# Reshaping a two-helix minibinder against MxaD

The target is the MxaD protein from Pseudomonadota.

Target sequence: MLKRFLLIAALLLSVTPASAHGPTPHKVEESIVIAAAPSVVWEKLADFAGLAGWHPLVATCTVAAETASNVERTLTLRDGGALVESLDEMDAAGRSLSYRLIKPNLDSFPVSFYSATLTVSEAPNDGSTVRWSARFYRGDTGNYPPETLDDAAAQAAMTKFIQAGLGGLKEKTERR

Starting binder, 64 residues: MSDEEDEEILKQMVFSLADIASMSPAEARALMKWAKRALKKAKGNKRIREMFEQLEAAYRRRNQ

Every structure here is computed, and each effect is inferred by comparing a structure prediction model's interface scores; nothing was measured, and whether any design binds is unknown.

## Glu8→Asp + Gln12→Leu + Arg37→Lys

With Glu8→Asp, Gln12→Leu and Arg37→Lys made together, this variant ranks far lower than the starting design, which stays the running best. In the starting design, binder Gln12, on helix 1, hydrogen-bonds to the backbone of target Leu101 and rests on Phe113. Leu12 keeps the greasy contact, adding Ile102, but cannot make the hydrogen bond. On helix 2, Arg37 pairs with target Asp88 and bonds to the backbone of Ser69, Leu87 and Asp88; Lys37 only grazes Asn70. Asp8, like Glu8, makes only slight contact. The lost polar contacts probably hurt, though the whole pose also shifts.

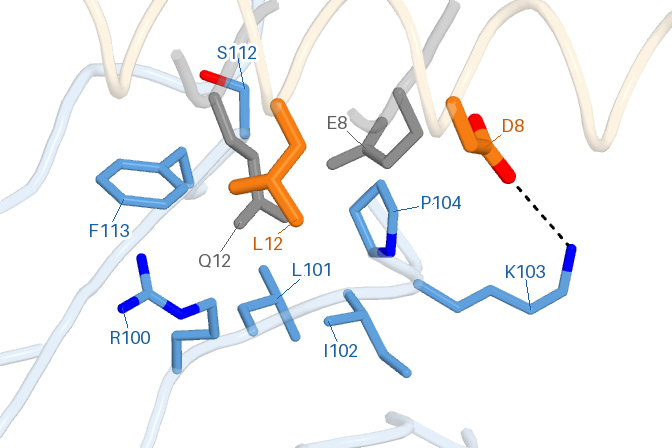
Gln12→Leu and Glu8→Asp beside target Leu101, Ile102 and Phe113, with the old side chains gray, the new ones orange and the target's residues blue. Dashes in these pictures mark polar contacts in a single prediction; some don't hold up in repeat predictions, and the text doesn't count them.

## Glu8→Asp + Ser16→Ala + Lys33→Ile

This variant also ranks far lower, and the starting design remains in place. Binder Lys33, on helix 2, forms a salt bridge with target Glu89, while Glu8 and Ser16 on helix 1 touch the target only lightly. The model finds no dependable placement for the variant, so its new contacts cannot be read. A likely contributor is Ile33, which has no charge to offer Glu89, but the three changes are not separated.

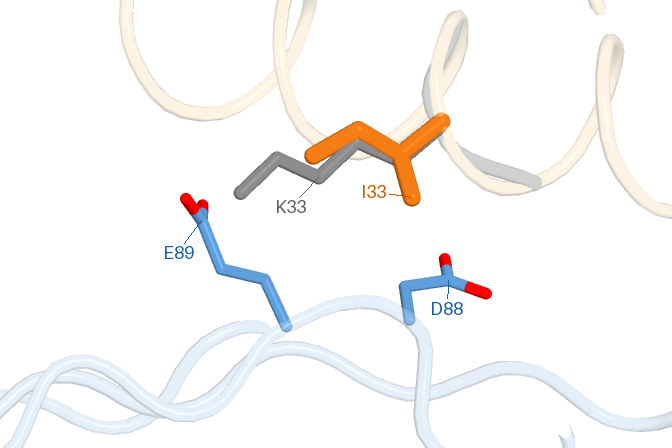
Lys33→Ile near target Asp88 and Glu89, with the variant laid onto the earlier design's pose.

## Met23→Gln + Ala26→Lys + Glu27→Gln

Here too the variant ranks far lower and nothing is carried forward. Met23, in the loop between the helices, lies against target Arg135, and Glu27 at the start of helix 2 forms a salt bridge with the same arginine. Ala26 merely brushes Glu89. Gln27 is close to Glu27 in size but lacks its negative charge, which may weaken the hold on Arg135. The predicted placement is too uncertain to say what Lys26 or Gln23 would do.

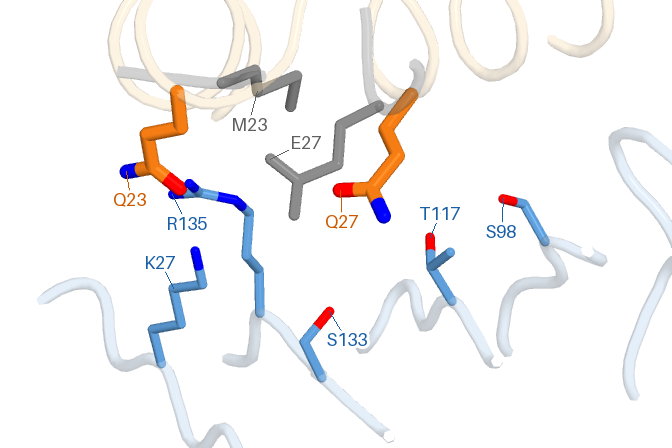
Glu27→Gln and Met23→Gln around target Arg135, with the variant laid onto the earlier design's pose.

## Glu8→Asp + Phe15→Trp + Lys33→Arg

This combination ranks lower, though not by the widest margin, and the starting design still leads. Trp15, on helix 1, covers the same target residues as Phe15: Pro23, Phe113 and Tyr137. Arg33 keeps the salt bridge to Glu89. What disappears, as the pose shifts, is Gln12's hydrogen bond to the backbone of Leu101, while Glu27 gains one to Ser133. Perhaps the bulkier Trp15 disturbs the fit, but the contacts at the changed positions do not explain the drop.

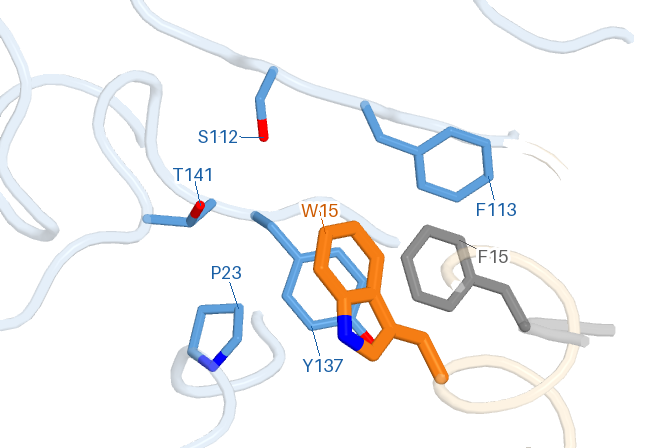
Phe15→Trp beside target Pro23, Phe113 and Tyr137.

## Glu8→Tyr + Gln12→Met + Ala26→Lys

This variant ranks far higher and becomes the running best, so all three changes are carried forward. Glu8 only skimmed the target; Tyr8 lies against Ile102 and Pro104 and hydrogen-bonds to the backbone of Ser112. Met12 gives up Gln12's bond to Leu101 but still covers Phe113. Lys26 reaches Ser96 with a hydrogen bond. The pose moves as well, and binder Asp19 now forms a salt bridge with target Arg135. Tyr8 plausibly helps by offering both an aromatic face and a polar hydroxyl, although the gain belongs to the set.

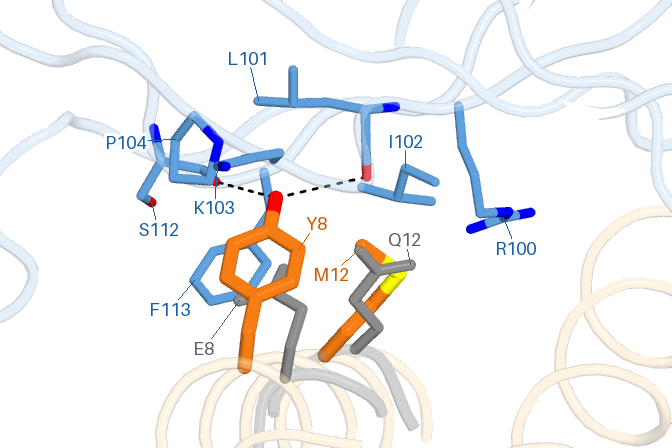
Glu8→Tyr and Gln12→Met beside target Ile102, Pro104, Ser112 and Phe113.

## Tyr8→Glu + Leu39→Gln + Lys41→Arg

Set against the new running best, this variant ranks far lower and is dropped. Glu8 loses Tyr8's contacts with Ile102, Pro104 and the Ser112 backbone, and leans on Phe113 instead. Arg41, on helix 2, preserves Lys41's salt bridge to target Glu72. Residue 39 has no steady target contact in either form. Elsewhere, binder Glu27 loses its grip on target Lys27 and Arg135. A charged residue probably suits the largely nonpolar patch around Ile102 poorly, but Leu39→Gln could also contribute in ways the contacts don't show.

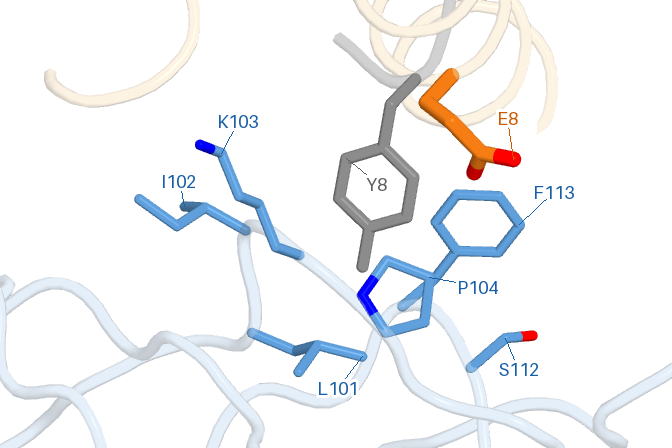
Tyr8→Glu beside target Ile102, Pro104, Ser112 and Phe113.

## Phe15→Tyr + Arg29→Phe + Ala30→Leu

This variant ranks about level with the running best, which is left unchanged. Tyr15 still lies against target Pro23, Tyr137 and Thr141, and adds Gly22 and a hydrogen bond to Thr141. On helix 2, Phe29 gives up Arg29's salt bridge with Glu89, but Lys26 picks one up in the shifted pose. Leu30 rests on Asp88, as Ala30 did. Gains and losses seem to offset each other, so no single change can be judged.

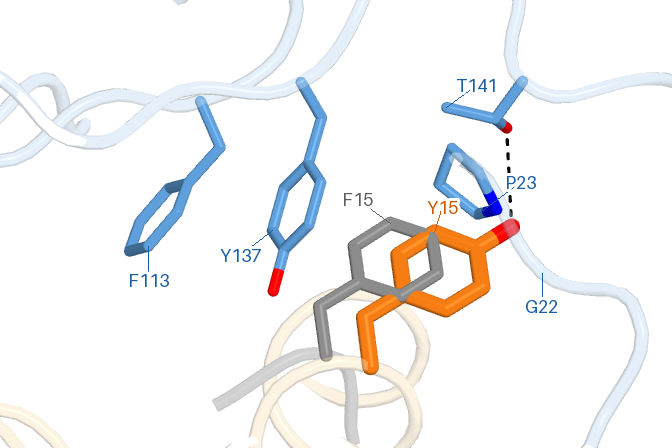
Phe15→Tyr beside target Gly22, Pro23, Tyr137 and Thr141.

## Lys11→His + Asp19→Tyr + Arg37→Glu

The result is a far lower rank, with no trustworthy placement, and the running best stands. Asp19, on helix 1, lies against target Pro25 and forms a salt bridge with Arg135; neutral Tyr19 cannot supply that charge. Arg37 pairs with Asp88 and hydrogen-bonds to Ser86 and the backbone of Leu87. Putting Glu at 37 turns an attraction to Asp88 into a likely repulsion. Lys11 has no steady contact to lose.

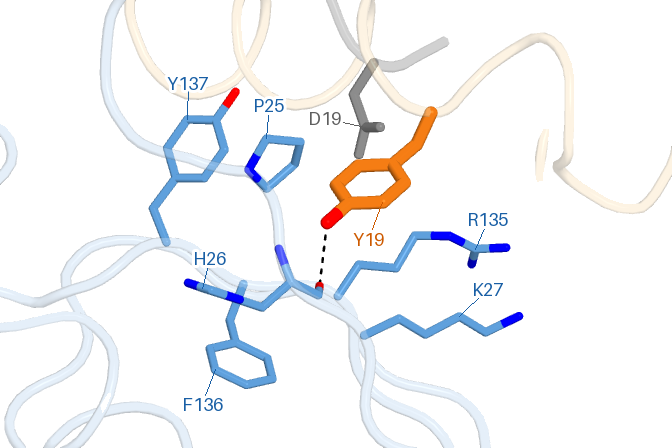
Asp19→Tyr near target Pro25, Arg135 and Tyr137.

## Asp19→His + Lys33→Arg + Trp34→Leu

Again the rank falls far and the position of the binder becomes unreliable; none of the changes is kept. Asp19's negative charge faces target Arg135, and His19 cannot replace it. Trp34, on helix 2, spreads over target Arg100, where Leu offers a smaller, non-aromatic surface. Lys33→Arg at least conserves the positive charge opposite Glu89. The loss of Asp19's charge is a reasonable suspect, but not an isolated one.

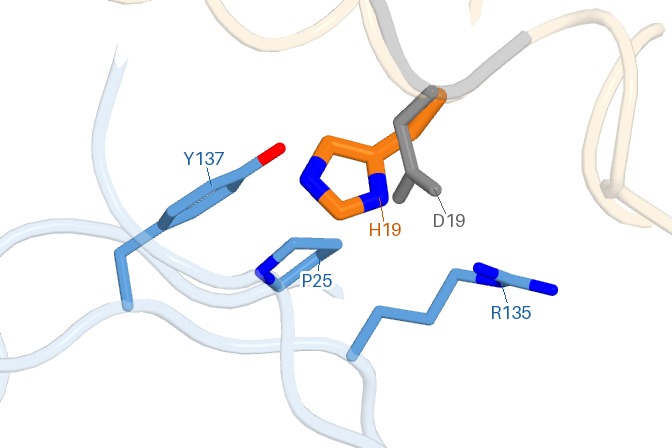
Asp19→His near target Pro25, Arg135 and Tyr137, with the variant laid onto the earlier design's pose.

## Lys11→Ile + Phe15→Lys + Glu27→Asp

This variant ranks far lower, so the running best holds. Phe15 sits against target Pro23, Tyr137 and Thr141, and its own backbone hydrogen-bonds to Tyr137. Lys15 would bring a charge to a site that Phe fills with a nonpolar ring, a plausible cause of trouble. Glu27 forms salt bridges with target Lys27 and Arg135; Asp27 retains the charge on a shorter side chain. With no settled pose, the new contacts remain unknown.

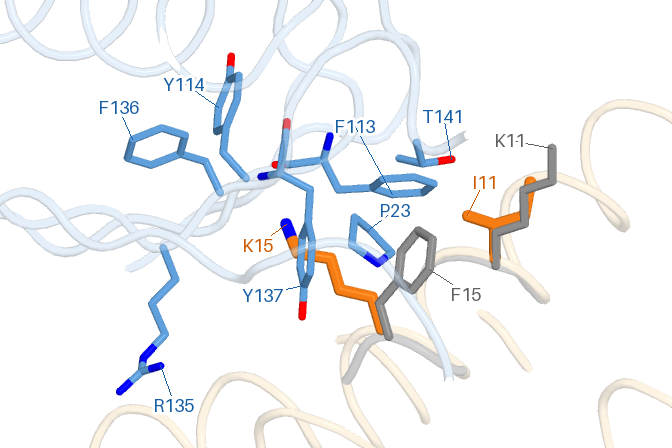
Phe15→Lys and Lys11→Ile near target Pro23, Tyr137 and Thr141, with the variant laid onto the earlier design's pose.

## Tyr8→Leu + Arg29→Trp + Lys33→Arg

The variant ranks far lower, and its changes are discarded. Leu8 keeps Pro104 but loses Ile102 and the hydrogen bond to the Ser112 backbone, which a hydrocarbon side chain cannot make. Trp29 only skims Glu89, where Arg29 had a salt bridge. Arg33 trades its own link to Glu89 for a hydrogen bond to the backbone of Asp88. Weaker polar pairing is the likely theme, shared among the three positions.

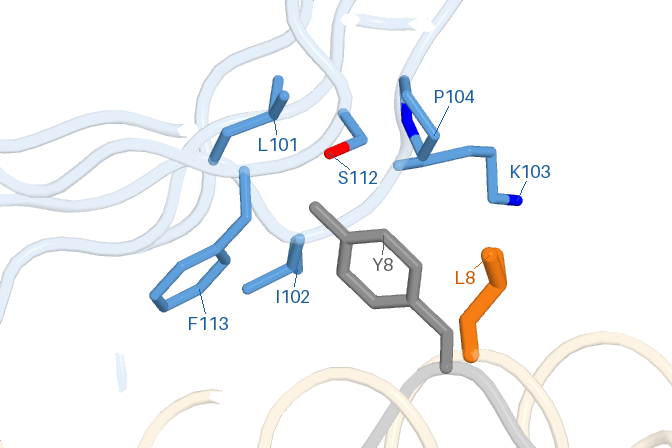
Tyr8→Leu beside target Ile102, Pro104 and Ser112.

## Phe15→Leu + Pro25→Asp + Leu31→Glu

This one ranks about the same as the running best, which is not replaced. Leu15 shifts to a nonpolar and mixed surface formed by target Pro25, Phe113, Arg135, Phe136 and Tyr137, and its backbone still bonds to Tyr137. Glu31, on helix 2, gains salt bridges with Arg100 and Arg135, yet sits near the like-charged Asp88. Binder residue 25 has no steady target contact before or after. Meanwhile Tyr8 loses Pro104 and the Ser112 backbone. The new charge pairs may make up for that loss.

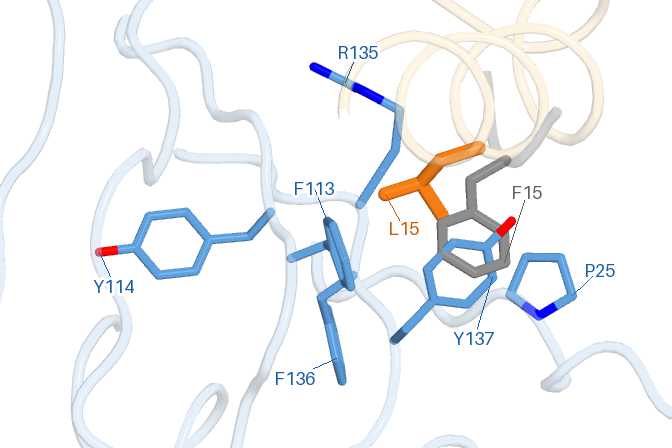
Phe15→Leu near target Pro25, Phe113, Arg135 and Tyr137, with the old binder laid onto the new pose.

## Tyr8→Leu + Phe15→Ile + Met23→Gln

Ranking far lower, this variant leaves the running best untouched. It alters three residues that touch the target: Tyr8 at Ile102, Pro104 and Ser112, Phe15 at Pro23, Tyr137 and Thr141, and Met23 at Arg135. Both aromatic rings are gone, and the model no longer places the binder convincingly. Reduced aromatic surface is a fair inference, but the separate effects cannot be told apart.

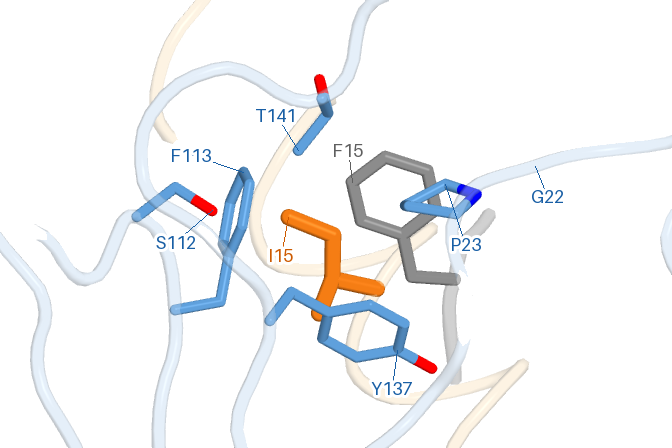
Phe15→Ile beside target Pro23, Tyr137 and Thr141, with the variant laid onto the earlier design's pose.

## Lys11→Arg + Glu27→Leu + Ala30→Val

This set ranks far lower as well and goes no further. Glu27 holds target Lys27 and Arg135 through opposite charge, which Leu27 lacks; that probably matters. Ala30 rests on Asp88, and Val30 would be somewhat bulkier there. Lys11→Arg is a conservative swap at a position without steady contact. The pose is again too doubtful to reveal any new contacts.

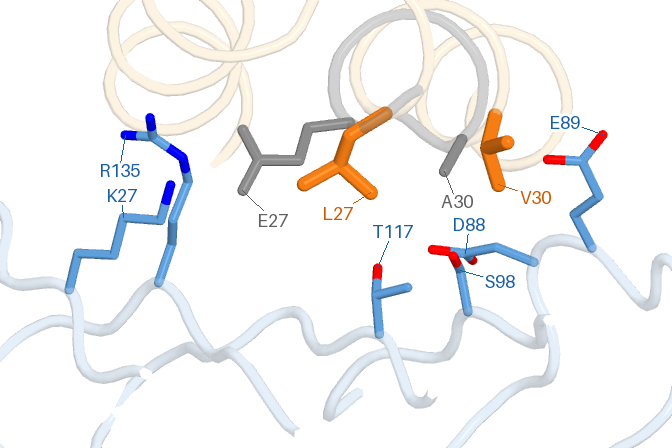
Glu27→Leu and Ala30→Val near target Lys27, Asp88 and Arg135, with the variant laid onto the earlier design's pose.

## Tyr8→Phe + Lys26→Asp + Arg29→Gln

The variant ranks lower, and the running best remains. Phe8 keeps its ring on Ile102 and Pro104 and spreads to Leu101 and Phe113, but without a hydroxyl it loses the bond to the Ser112 backbone. Asp26 drops Lys26's hydrogen bond to Ser96, and Gln29 replaces a salt bridge to Glu89 with light contact. The lost polar links likely outweigh the extra nonpolar contact.

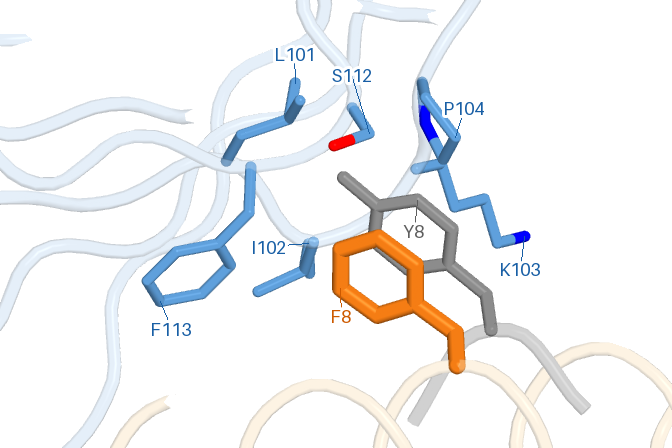
Tyr8→Phe beside target Leu101, Ile102, Pro104, Ser112 and Phe113.

## Ala18→Lys + Ala30→Leu + Lys41→Arg

This variant ranks higher and becomes the running best, with all three changes carried forward. Ala18, on helix 1, had no steady contact; Lys18 lies along target His21. Leu30 extends Ala30's contact with Asp88 to Glu89. Arg41 retains the salt bridge with Glu72. Asp19 also gains a hydrogen bond to Tyr137, although Phe15 and Ser22 lose backbone hydrogen bonds. The longer side chains at 18 and 30 probably help by covering more of the target, but their shares are unknown.

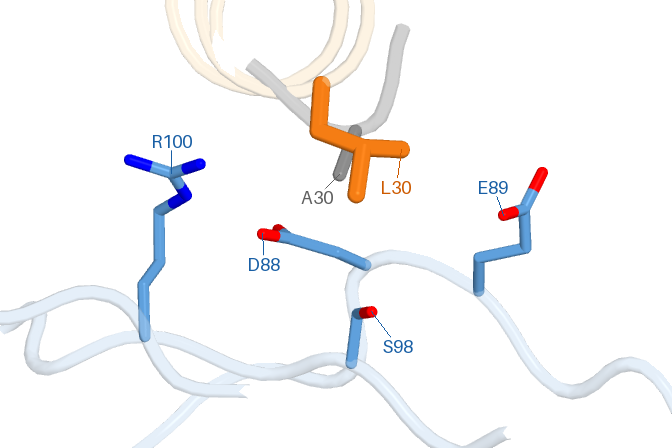
Ala30→Leu beside target Asp88 and Glu89.

## Tyr8→Glu + Lys11→Arg + Lys18→His

Compared with the new running best, this variant ranks lower and is not adopted. Glu8 keeps only Pro104, losing Ile102 and the hydrogen bond to the Ser112 backbone. His18 no longer reaches target His21 steadily. Arg11 brushes Thr141 just as Lys11 did. Losing contact at both 8 and 18 offers a likely, though shared, explanation.

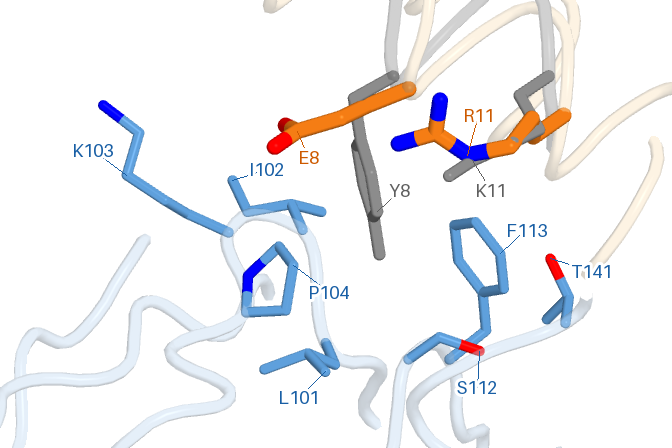
Tyr8→Glu and Lys11→Arg near target Ile102, Pro104, Ser112 and Thr141.

## Tyr8→Val + Phe15→Leu + Leu30→Ile

This variant ranks far lower, so the running best keeps its place. Val8 is small and nonpolar: it just touches Ile102 and cannot bond to Ser112. Leu15 still covers Pro23, Phe113 and Tyr137, while Ile30 stays on Asp88 and reaches Ser98. Lys18 and Asp19 lose contacts, though Glu27 regains its salt bridge with Arg135. The shrunken side chain at 8 is probably one cause among several.

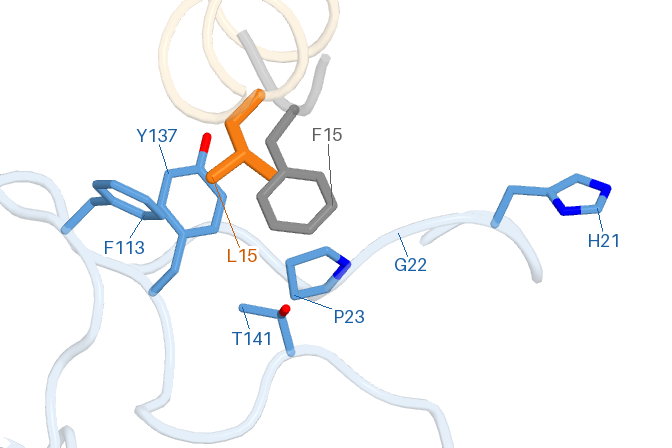
Phe15→Leu beside target Pro23, Phe113, Tyr137 and Thr141.

## The overall best design

The best design is the one that adds Ala18→Lys, Ala30→Leu and Lys41→Arg to Glu8→Tyr, Gln12→Met and Ala26→Lys. It ranks far higher than the start, and its predicted interface is confident.

Final binder sequence: MSDEEDEYILKMMVFSLKDIASMSPKEARLLMKWAKRALKRAKGNKRIREMFEQLEAAYRRRNQ

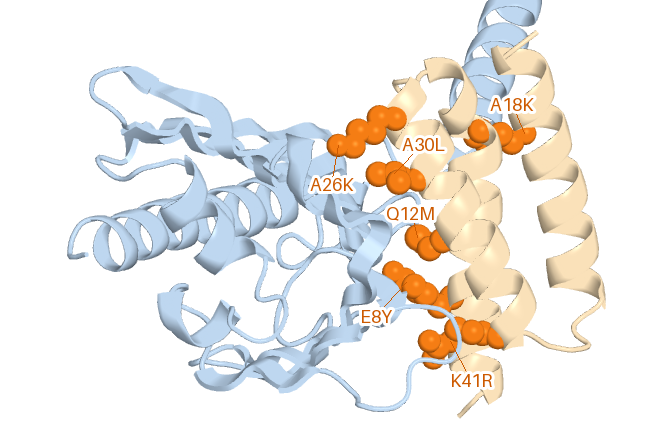
The whole final complex, with the target pale blue, the binder pale orange and the side chains that differ from the start shown as orange spheres.

## What this target wants from a binder

On helix 1, the predictions favor Tyr at position 8, where it combines nonpolar contact with Ile102 and Pro104 and a hydrogen bond to the Ser112 backbone. Glu, Leu, Phe and Val there all appear in lower-ranking variants, always with other changes. Met12 adds a nonpolar contact with Phe113. Position 15 calls for a nonpolar or aromatic side chain: Phe is kept, Tyr and Leu can each hold level in some company, and Lys looks like a poor choice. Lys18 suits the surface by His21, while Asp19 offers the negative charge that Arg135 and its neighborhood seem to want.

Helix 2 mostly answers the target's acidic patch. Arg29 pairs with Glu89, Arg37 with Asp88 and Arg41 with Glu72, while Lys33 bonds to the Asp88 backbone and Lys26 to Ser96. Arg37 looks especially sensitive, since both Lys and Glu accompany steep drops; at 41, Lys and Arg both keep the salt bridge. Leu30 and Trp34 add nonpolar surface among these charges.

The predictions advise against removing charge at 19, 33 or 37, or shrinking Tyr8. Keeping Met23 and Glu27 is also prudent: every variant that changes either ranks far lower, even though Glu27 has no steady contact in the final pose. Because changes always came in groups, these remain leanings to test one at a time, not settled rules.